The surface this binder covers is a patch of methionines, phenylalanines and valines, bordered by loop backbone and a few glutamates. It belongs to a PTS EIIA type-1 domain-containing protein from Faecalibaculum, and the binder is a 63-residue miniprotein that lays two helices across it.

Target sequence: MSWFRKKKKETGEVRAVVGGTYVEQEKLPDPVFSQGMMGPAFGIDPTSGNVTAPFDGTVSMMFPTGHALGLTRSDGLELLVHIGVDTVNLNGEGFQAQVKEGQPVKQGDLLVKFDPALVRSRNLSPVVICAFTSELRSCSSCVHGEQVRAGGVLFEASATE

Starting binder: MSKDELVSQLAKLFADWANVYIKEIEESEGDPEGLREAERRLKRFFRFRRRTNKRLLRILRRQ

The predicted pose of the binder on its target:
């Protein structure tokens, strides 16, 4: 009985929300994130502006500006997706939310379209920051090299045993 | 960076984020349904902020 249901439910892939260059936490250009104050974090310096869901879940928080959102997975794992650094100051310019607060999403669903070139033109970093804002029970990296593709597996992470 | 500077940076980040929600509240004047929605979003943000501050307190105690 228990062996049938456990294997699939314990798989906790966290996939890249955009393609680009992986940025380890300590190199994030925002000290709040790089110092771990929002939880363990990483970034992707993006090659495109199509930010997609890293797993199946629910949009638990959507900033009115569309520059950041929170996702919650069925095991309770919470991920903050923060698009760029200080991009709240753009007041939504260059960001188009594709989902609403409370909406269920599937891995790969488009969450936000944004304009990295616009962000750079305002002398801001377009790095897409992901922070685990819930407790982590386990987390292992699947990252190879610095380049990642949209939807490529980055971590196996669990909010439960 | 010192603890004081890092806490100041976090406080600034939360203030900038809160201002987005406050602006939405202000822009919803005269729209009762829009105001209710904006208030619901602000409440969710405050819950997120409370959880984050609880995590921060644990981090600071380890130092």
């Amino acid at each position: 009985m228990s062996w049938f249901r456990k294997k699939k439910k314990e798989t906790g892939e966290v996939r890249a929300v955009v393609g680009g260059t992986y940025v380890e936490q300590e190199k994030l250009p925002d000290p709040v994130f790089s110092q771990g104050m929002m939880g363990p974090a990483f970034g992707i310096d993006p090659t495109s502006g199509n930010v997609t869901a890293p797993f199946d879940g629910t949009v638990s928080m959507m900033f009115p500006t569309g520059h950041a959102l929170g996702l919650t997975r069925s095991d309770g794992l919470e991920l903050l997706v923060h698009i760029g650094v200080d991009t709240v100051n753009l007041n939504g310019e260059g960001f188009q939310a594709q989902v609403k607060e409370g909406q269920p999403v599937k891995q790969g669903d488009l969450l936000v379209k944004f304009d990295p070139a616009l962000v750079r033109s305002r002398n801001l970093s377009p790095v897409v920051i992901c922070a685990f804002t819930s407790e982590l029970r386990s987390c292992s990296s699947c990252v190879h090299g610095e380049q990642v593709r949209a939807g490529g597996v980055l971590f196996e992470a669990s909010a439960t045993e | 960076m010192s603890k004081d500077e890092l806490v100041s940076q976090l406080a600034k980040l939360f203030a900038d984020w809160a201002n987005v929600y406050i602006k939405e509240i202000e822009e919803s004047e005269g729209d009762p349904e829009g105001l209710r929605e904006a208030e619901r979003r602000l409440k969710r943000f405050f819950r997120f902020r409370r959880r984050t501050n609880k995590r921060l307190l644990r981090i600071l105690r380890r130092q």

Every structure and outcome here comes from computation rather than measurement. Each design is made from the incumbent, the best binder so far, and compared with it. Substitutions are always in the binder, and target residues are marked as such.

What does Leu13Phe/Phe48Arg do to the starting binder?

Prediction: The pair is very harmful. In helix 2, Phe48 rests against the target's Met38, Met61 and Thr133, while arginine keeps only Met61 and brings a charge to a greasy spot. In helix 1, Phe13 reaches beyond target Val32 to Phe33 and His82, but Trp17 loses target Phe33, possibly through crowding.

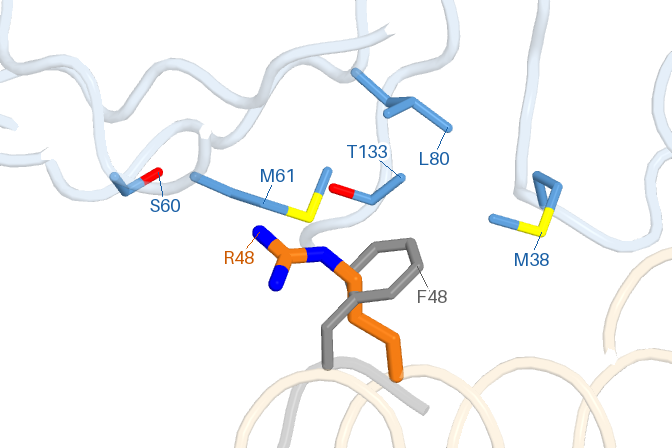
Phe48Arg, with the old side chain in gray, the new one in orange, and target residues including Met38, Met61 and Thr133 in blue. These views use one predicted model apiece and draw its polar contacts as dashes; the discussion ignores those that don't recur across predictions.

How does Gln9Met/Phe48Asn fare?

Prediction: It is severely harmful. The binder can no longer be placed reliably, so its new contacts are unknown. Gln9 originally touches target Pro31, and a small, polar asparagine probably cannot cover the methionines under Phe48.

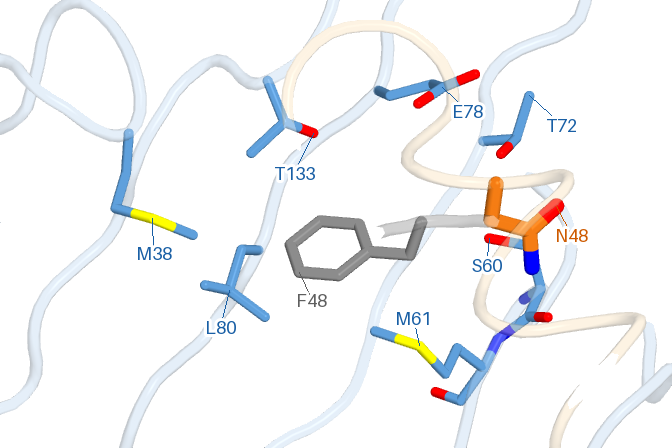
Phe48Asn, laid onto the earlier design's pose, near target Met38, Met61 and Thr133.

What about Thr52Gln/Ile59Met, both in helix 2?

Prediction: This pair is helpful, and the design becomes the incumbent. Gln52 keeps threonine's contact with target Met38, and its longer side chain hydrogen-bonds to the backbone of target Thr133. Met59 lies against target Met37, as isoleucine does. Target Met38 also gains a contact from Phe14 and a backbone hydrogen bond from Arg55. Either substitution could be responsible for the gain.

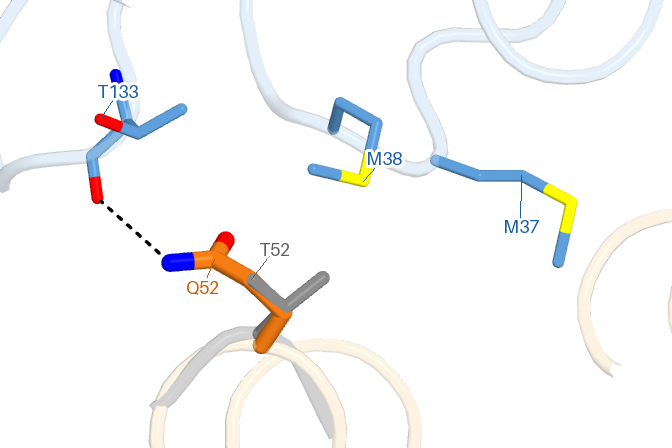
Thr52Gln beside target Met37, Met38 and Thr133.

What happens with Trp17Gln/Arg44Lys?

Prediction: The effect is very harmful. Trp17, in helix 1, nestles among the target's Phe33, Met38, Phe63, His82 and Val88. Glutamine retains Phe63 and hydrogen-bonds to His82, but leaves the rest. Since Lys44 preserves the salt bridge to target Glu101, the missing tryptophan ring is the likelier cause.

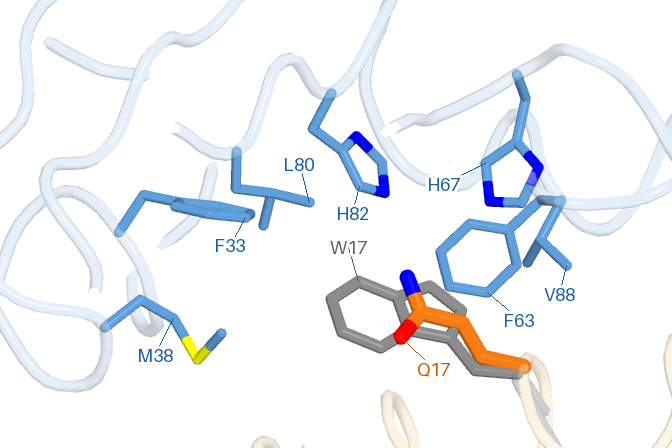
Trp17Gln among target Phe33, Met38, Phe63, His82 and Val88.

How does Leu6Phe/Gln52His compare?

Prediction: It is strongly harmful. Near the start of helix 1, Leu6 touches the target's Pro31, Gln35 and Met37, whereas phenylalanine meets only Met37. His52 gives up target Thr133 and bonds to the backbone of target Met37, which loses contact with Leu56. The rigid rings may fit less well than the side chains they replace.

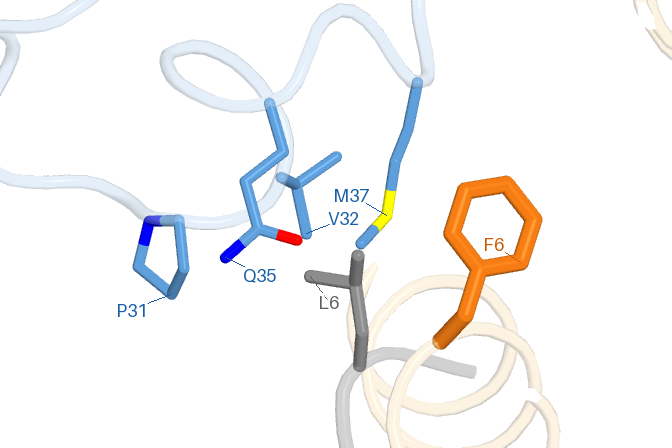
Leu6Phe near target Pro31, Val32, Gln35 and Met37.

What comes of Leu56Arg/Arg58Tyr?

Prediction: The pair is harmless but brings no gain, so the incumbent stays. Late in helix 2, Arg56 remains against target Met37 and adds a hydrogen bond to its backbone. Tyr58 drops the salt bridge to target Glu135, and Arg55 loses its bond to target Met38. Gains and losses may cancel.

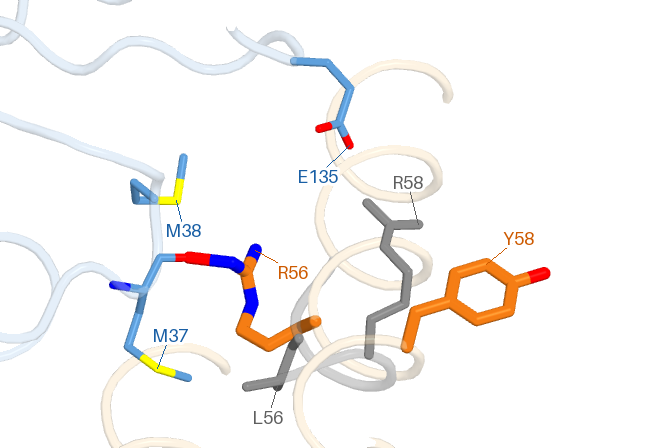
Leu56Arg/Arg58Tyr with target Met37, Met38 and Glu135.

And Phe14Tyr/Arg55Gln?

Prediction: This combination is harmful. From helix 2, Arg55 hydrogen-bonds to the target backbone at Met38, Phe132, Thr133 and Ser134. Glutamine, shorter and with fewer donors, holds only Thr133. In helix 1, Tyr14 merely grazes target Met38, where phenylalanine sits against it.

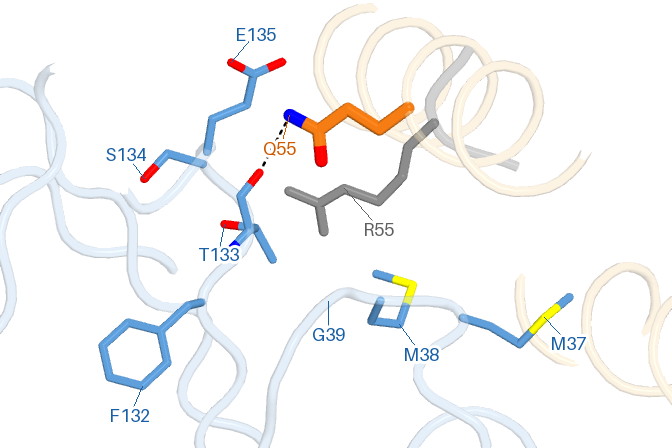
Arg55Gln beside target Met38, Phe132, Thr133 and Ser134.

What is the effect of Arg44Lys/Arg55Glu?

Prediction: It is very harmful. Lys44 again pairs with target Glu101, but Glu55 makes no lasting contact, and Arg58 loses its salt bridge to target Glu135. Glutamate cannot donate hydrogen bonds to backbone carbonyls and is probably repelled by that nearby acid.

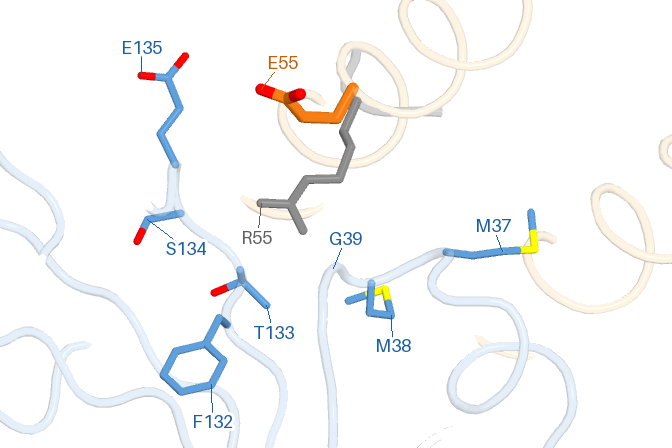
Arg55Glu near target Met38, Thr133 and Glu135.

Where does Trp17Asn/Arg55Ser lead?

Prediction: The result is severely harmful. No dependable binding arrangement emerges, so contacts cannot explain it directly. Both replacements are short, and they plausibly give up tryptophan's hydrophobic seat and arginine's reach to the target backbone at once.

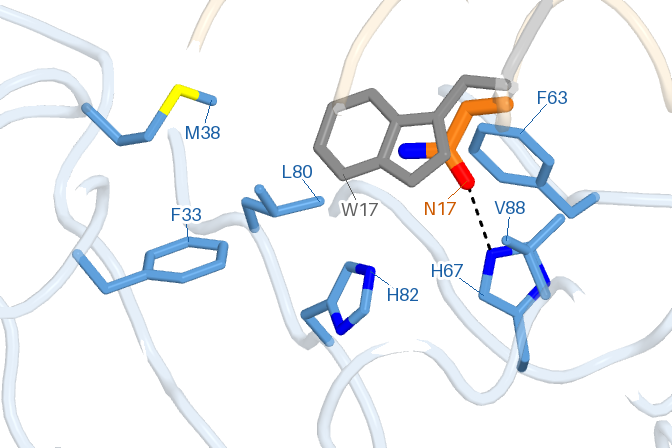
Trp17Asn with target Phe33, Met38, Phe63 and His82.

How about Phe14Tyr/Gln52Glu?

Prediction: Together they are very harmful. Tyr14 again only brushes target Met38. Glu52 still touches the target's Met38 and Thr133, but the backbone hydrogen bond is gone. Glutamate has nearly glutamine's shape, which suggests that the lost amide donor or the added charge matters, though tyrosine may share the blame.

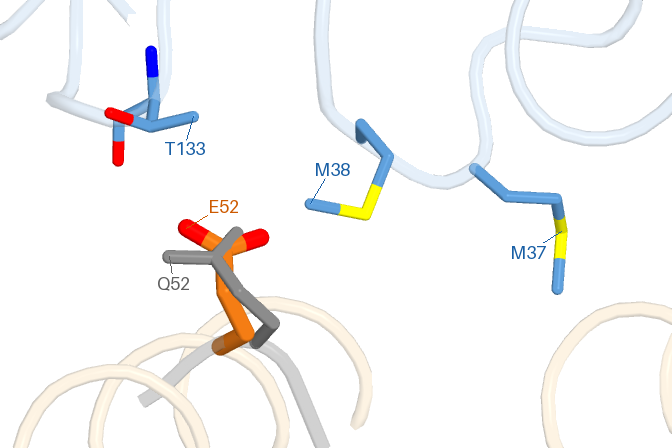
Gln52Glu next to target Met37, Met38 and Thr133.

What does Arg44Gly/Phe45Leu do?

Prediction: This change to helix 2 is harmful. Glycine has no side chain to pair with target Glu101 and tends to loosen helices. Phe45 leans on target Phe63, while the smaller leucine only skims that ring and target Met61.

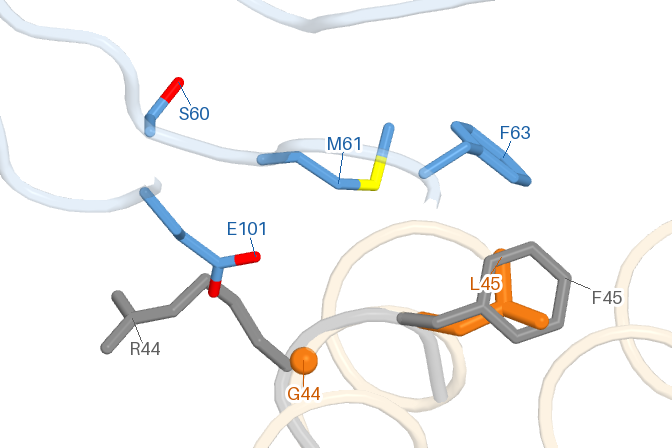
Arg44Gly/Phe45Leu with target Ser60, Met61, Phe63 and Glu101.

How does Arg44Gln/Arg55Tyr turn out?

Prediction: It is strongly harmful. Gln44 touches target Glu101 but has no charge for a salt bridge. Tyr55 settles against target Gly39 without arginine's backbone bonds, and Gln52 also loses its bond to target Thr133. Simple contact seems a poor replacement for these polar links.

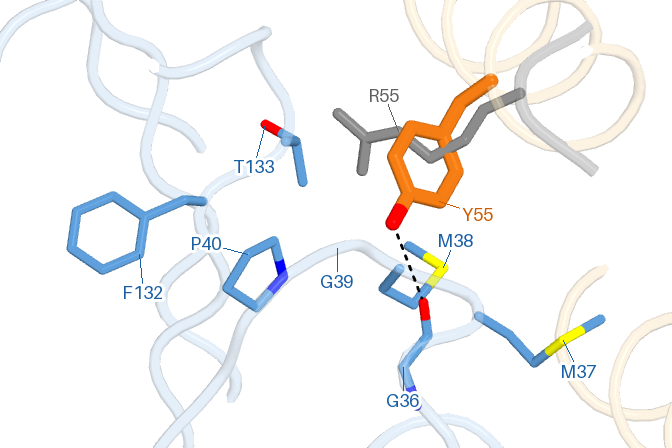
Arg55Tyr near target Met38, Gly39, Phe132 and Thr133.

What follows from Leu13Ala/Phe48Met?

Prediction: The pair is very harmful. The binder's placement becomes uncertain, leaving no new contacts to read. Alanine may be too short to reach target Val32 as Leu13 does, and methionine, although hydrophobic, lacks the flat face of Phe48.

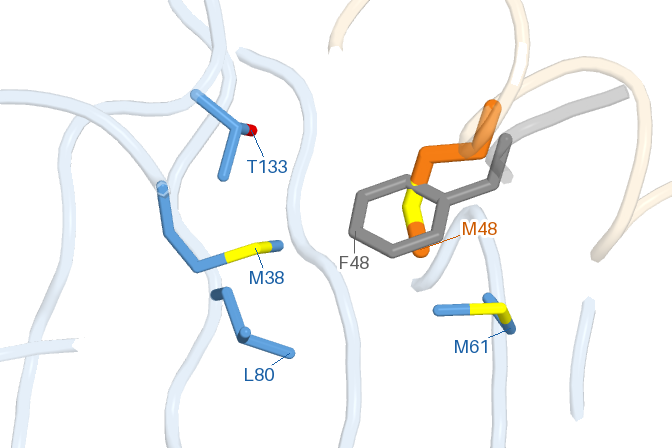
Phe48Met with target Met38, Met61, Leu80 and Thr133.

What happens with Leu10Phe/Leu56Phe?

Prediction: The pair is helpful, and both substitutions join Gln52 and Met59 in a new incumbent. In helix 1, position 10 shifts from the target's Val32 and Met37 to its Met37 and Met38, while Phe56 stays on target Met37. Aromatic rings pair well with methionine sulfur, which may explain the gain. Elsewhere, Leu13 reaches target Phe33, Trp17 hydrogen-bonds to target His82, and Arg55 forms a salt bridge with target Glu135.

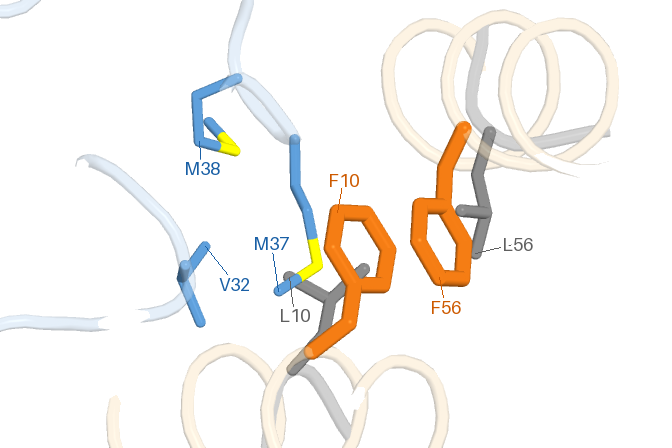
Leu10Phe/Leu56Phe beside target Val32, Met37 and Met38.

How does Leu13Phe/Phe48Leu fare?

Prediction: It is very harmful. Leu48 keeps the target's Met61 and Thr133 but lets go of its Met38. Phe13 adds a contact with target His82, while Trp17 loses its hydrogen bond there and its contacts with target Phe33 and Met38. As in the first design, a ring at position 13 appears to compete with the tryptophan, though position 48 changes both times.

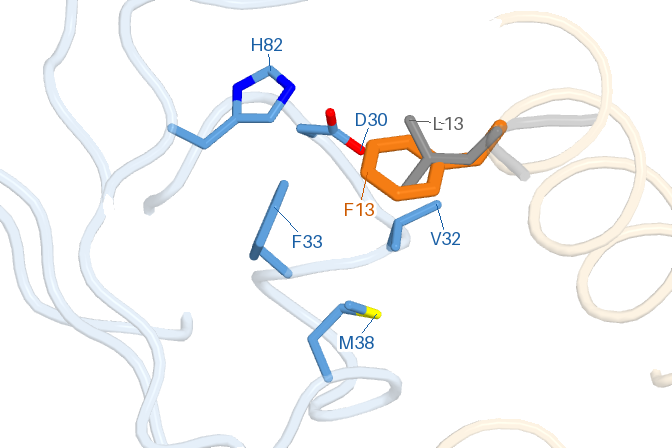
Leu13Phe among target Val32, Phe33, Met38 and His82.

What about Tyr21Phe/Glu24Asp?

Prediction: These substitutions are harmless, with no advantage, and are not carried forward. Late in helix 1, Phe21 keeps tyrosine's contacts with target Phe63 and Pro64, and Asp24 still reaches that proline. The hydroxyl and the longer acid both seem dispensable.

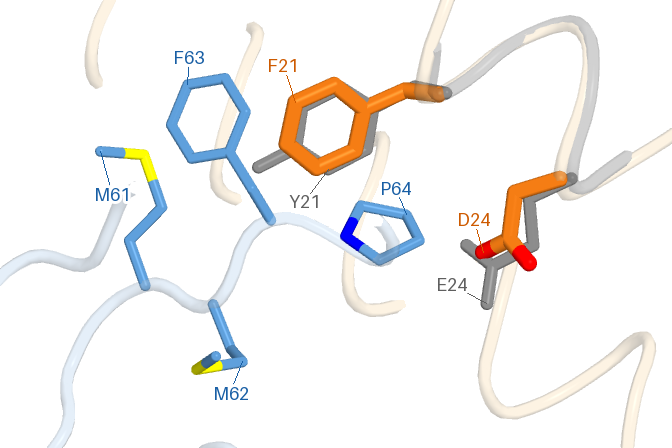
Tyr21Phe/Glu24Asp next to target Phe63 and Pro64.

What comes of Glu39Ile/Met59Gln?

Prediction: The pair is harmless, and the incumbent stands. Binder position 39, in helix 2, has no persistent target contact with either side chain. Gln59 stays against target Met37 and bonds to the backbone of target Gly36, perhaps offsetting Arg55's loss of target Thr133.

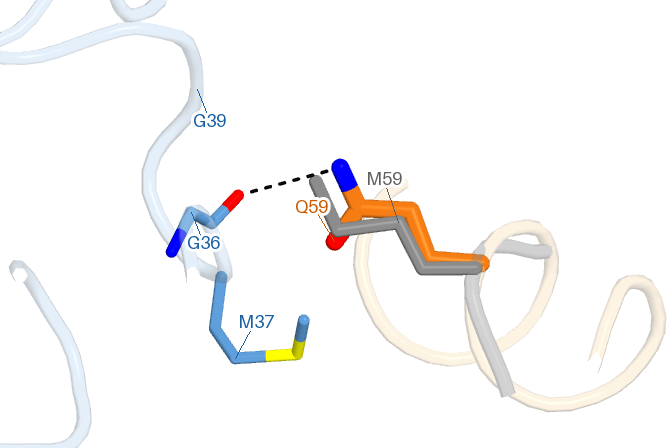
Met59Gln near target Gly36, Met37 and Gly39.

How does Leu6Ile/Arg51Asn compare?

Prediction: It is harmless, leaving the incumbent in place. Isoleucine keeps leucine's contacts with target Gln35 and Met37. Asn51, in helix 2, gives up the salt bridge to target Glu78, which suggests that this link contributes little.

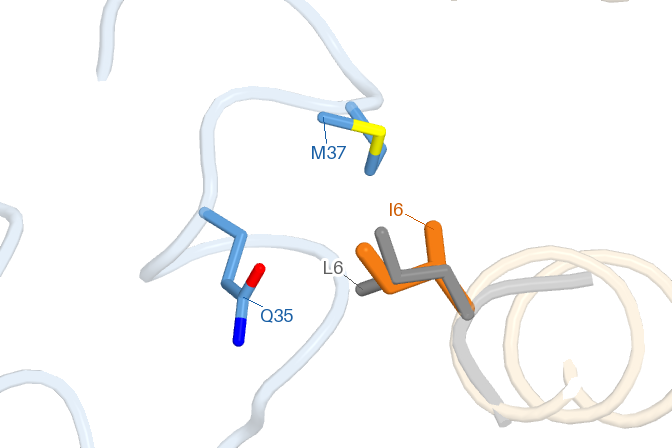
Leu6Ile beside target Gln35 and Met37.

The best design overall carries Leu10Phe/Thr52Gln/Leu56Phe/Ile59Met. Together these substitutions are predicted to be very helpful relative to the start, and the interface is modelled with confidence.

Final binder: MSKDELVSQFAKLFADWANVYIKEIEESEGDPEGLREAERRLKRFFRFRRRQNKRFLRMLRRQ

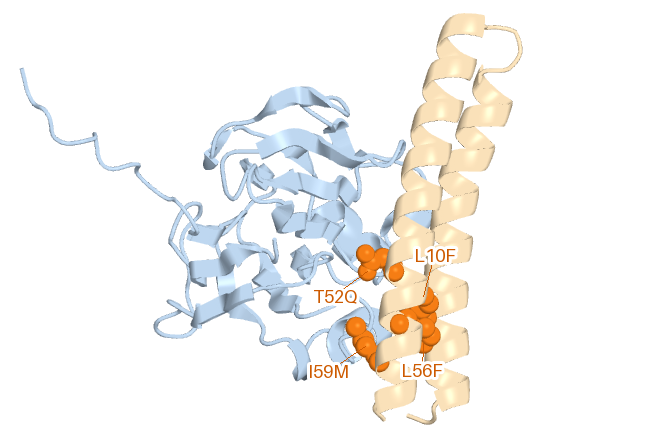
The final complex, with the target in pale blue, the binder in pale orange, and side chains that differ from the start as orange spheres.

So what does this target want? The predictions favor an aromatic center, with Trp17 among the target's Phe33, Phe63 and His82, and Phe48 across its Met38 and Met61. Around that center they favor phenylalanines at binder positions 10, 14 and 56 against target Met37 or Met38, Phe45 against target Phe63, and leucine at 13. At the rim, they favor long hydrogen-bond donors, Gln52 and Arg55, for the backbone around target Thr133, and a positive charge at 44 facing target Glu101.

Because the substitutions come in pairs, these individual roles are inferences. The predictions argue against small polar residues at 17, losing the ring at 48, resizing 13, putting an acid at 52, or replacing Arg55. They leave more freedom at binder positions 21, 24, 39, 51, 58 and 59.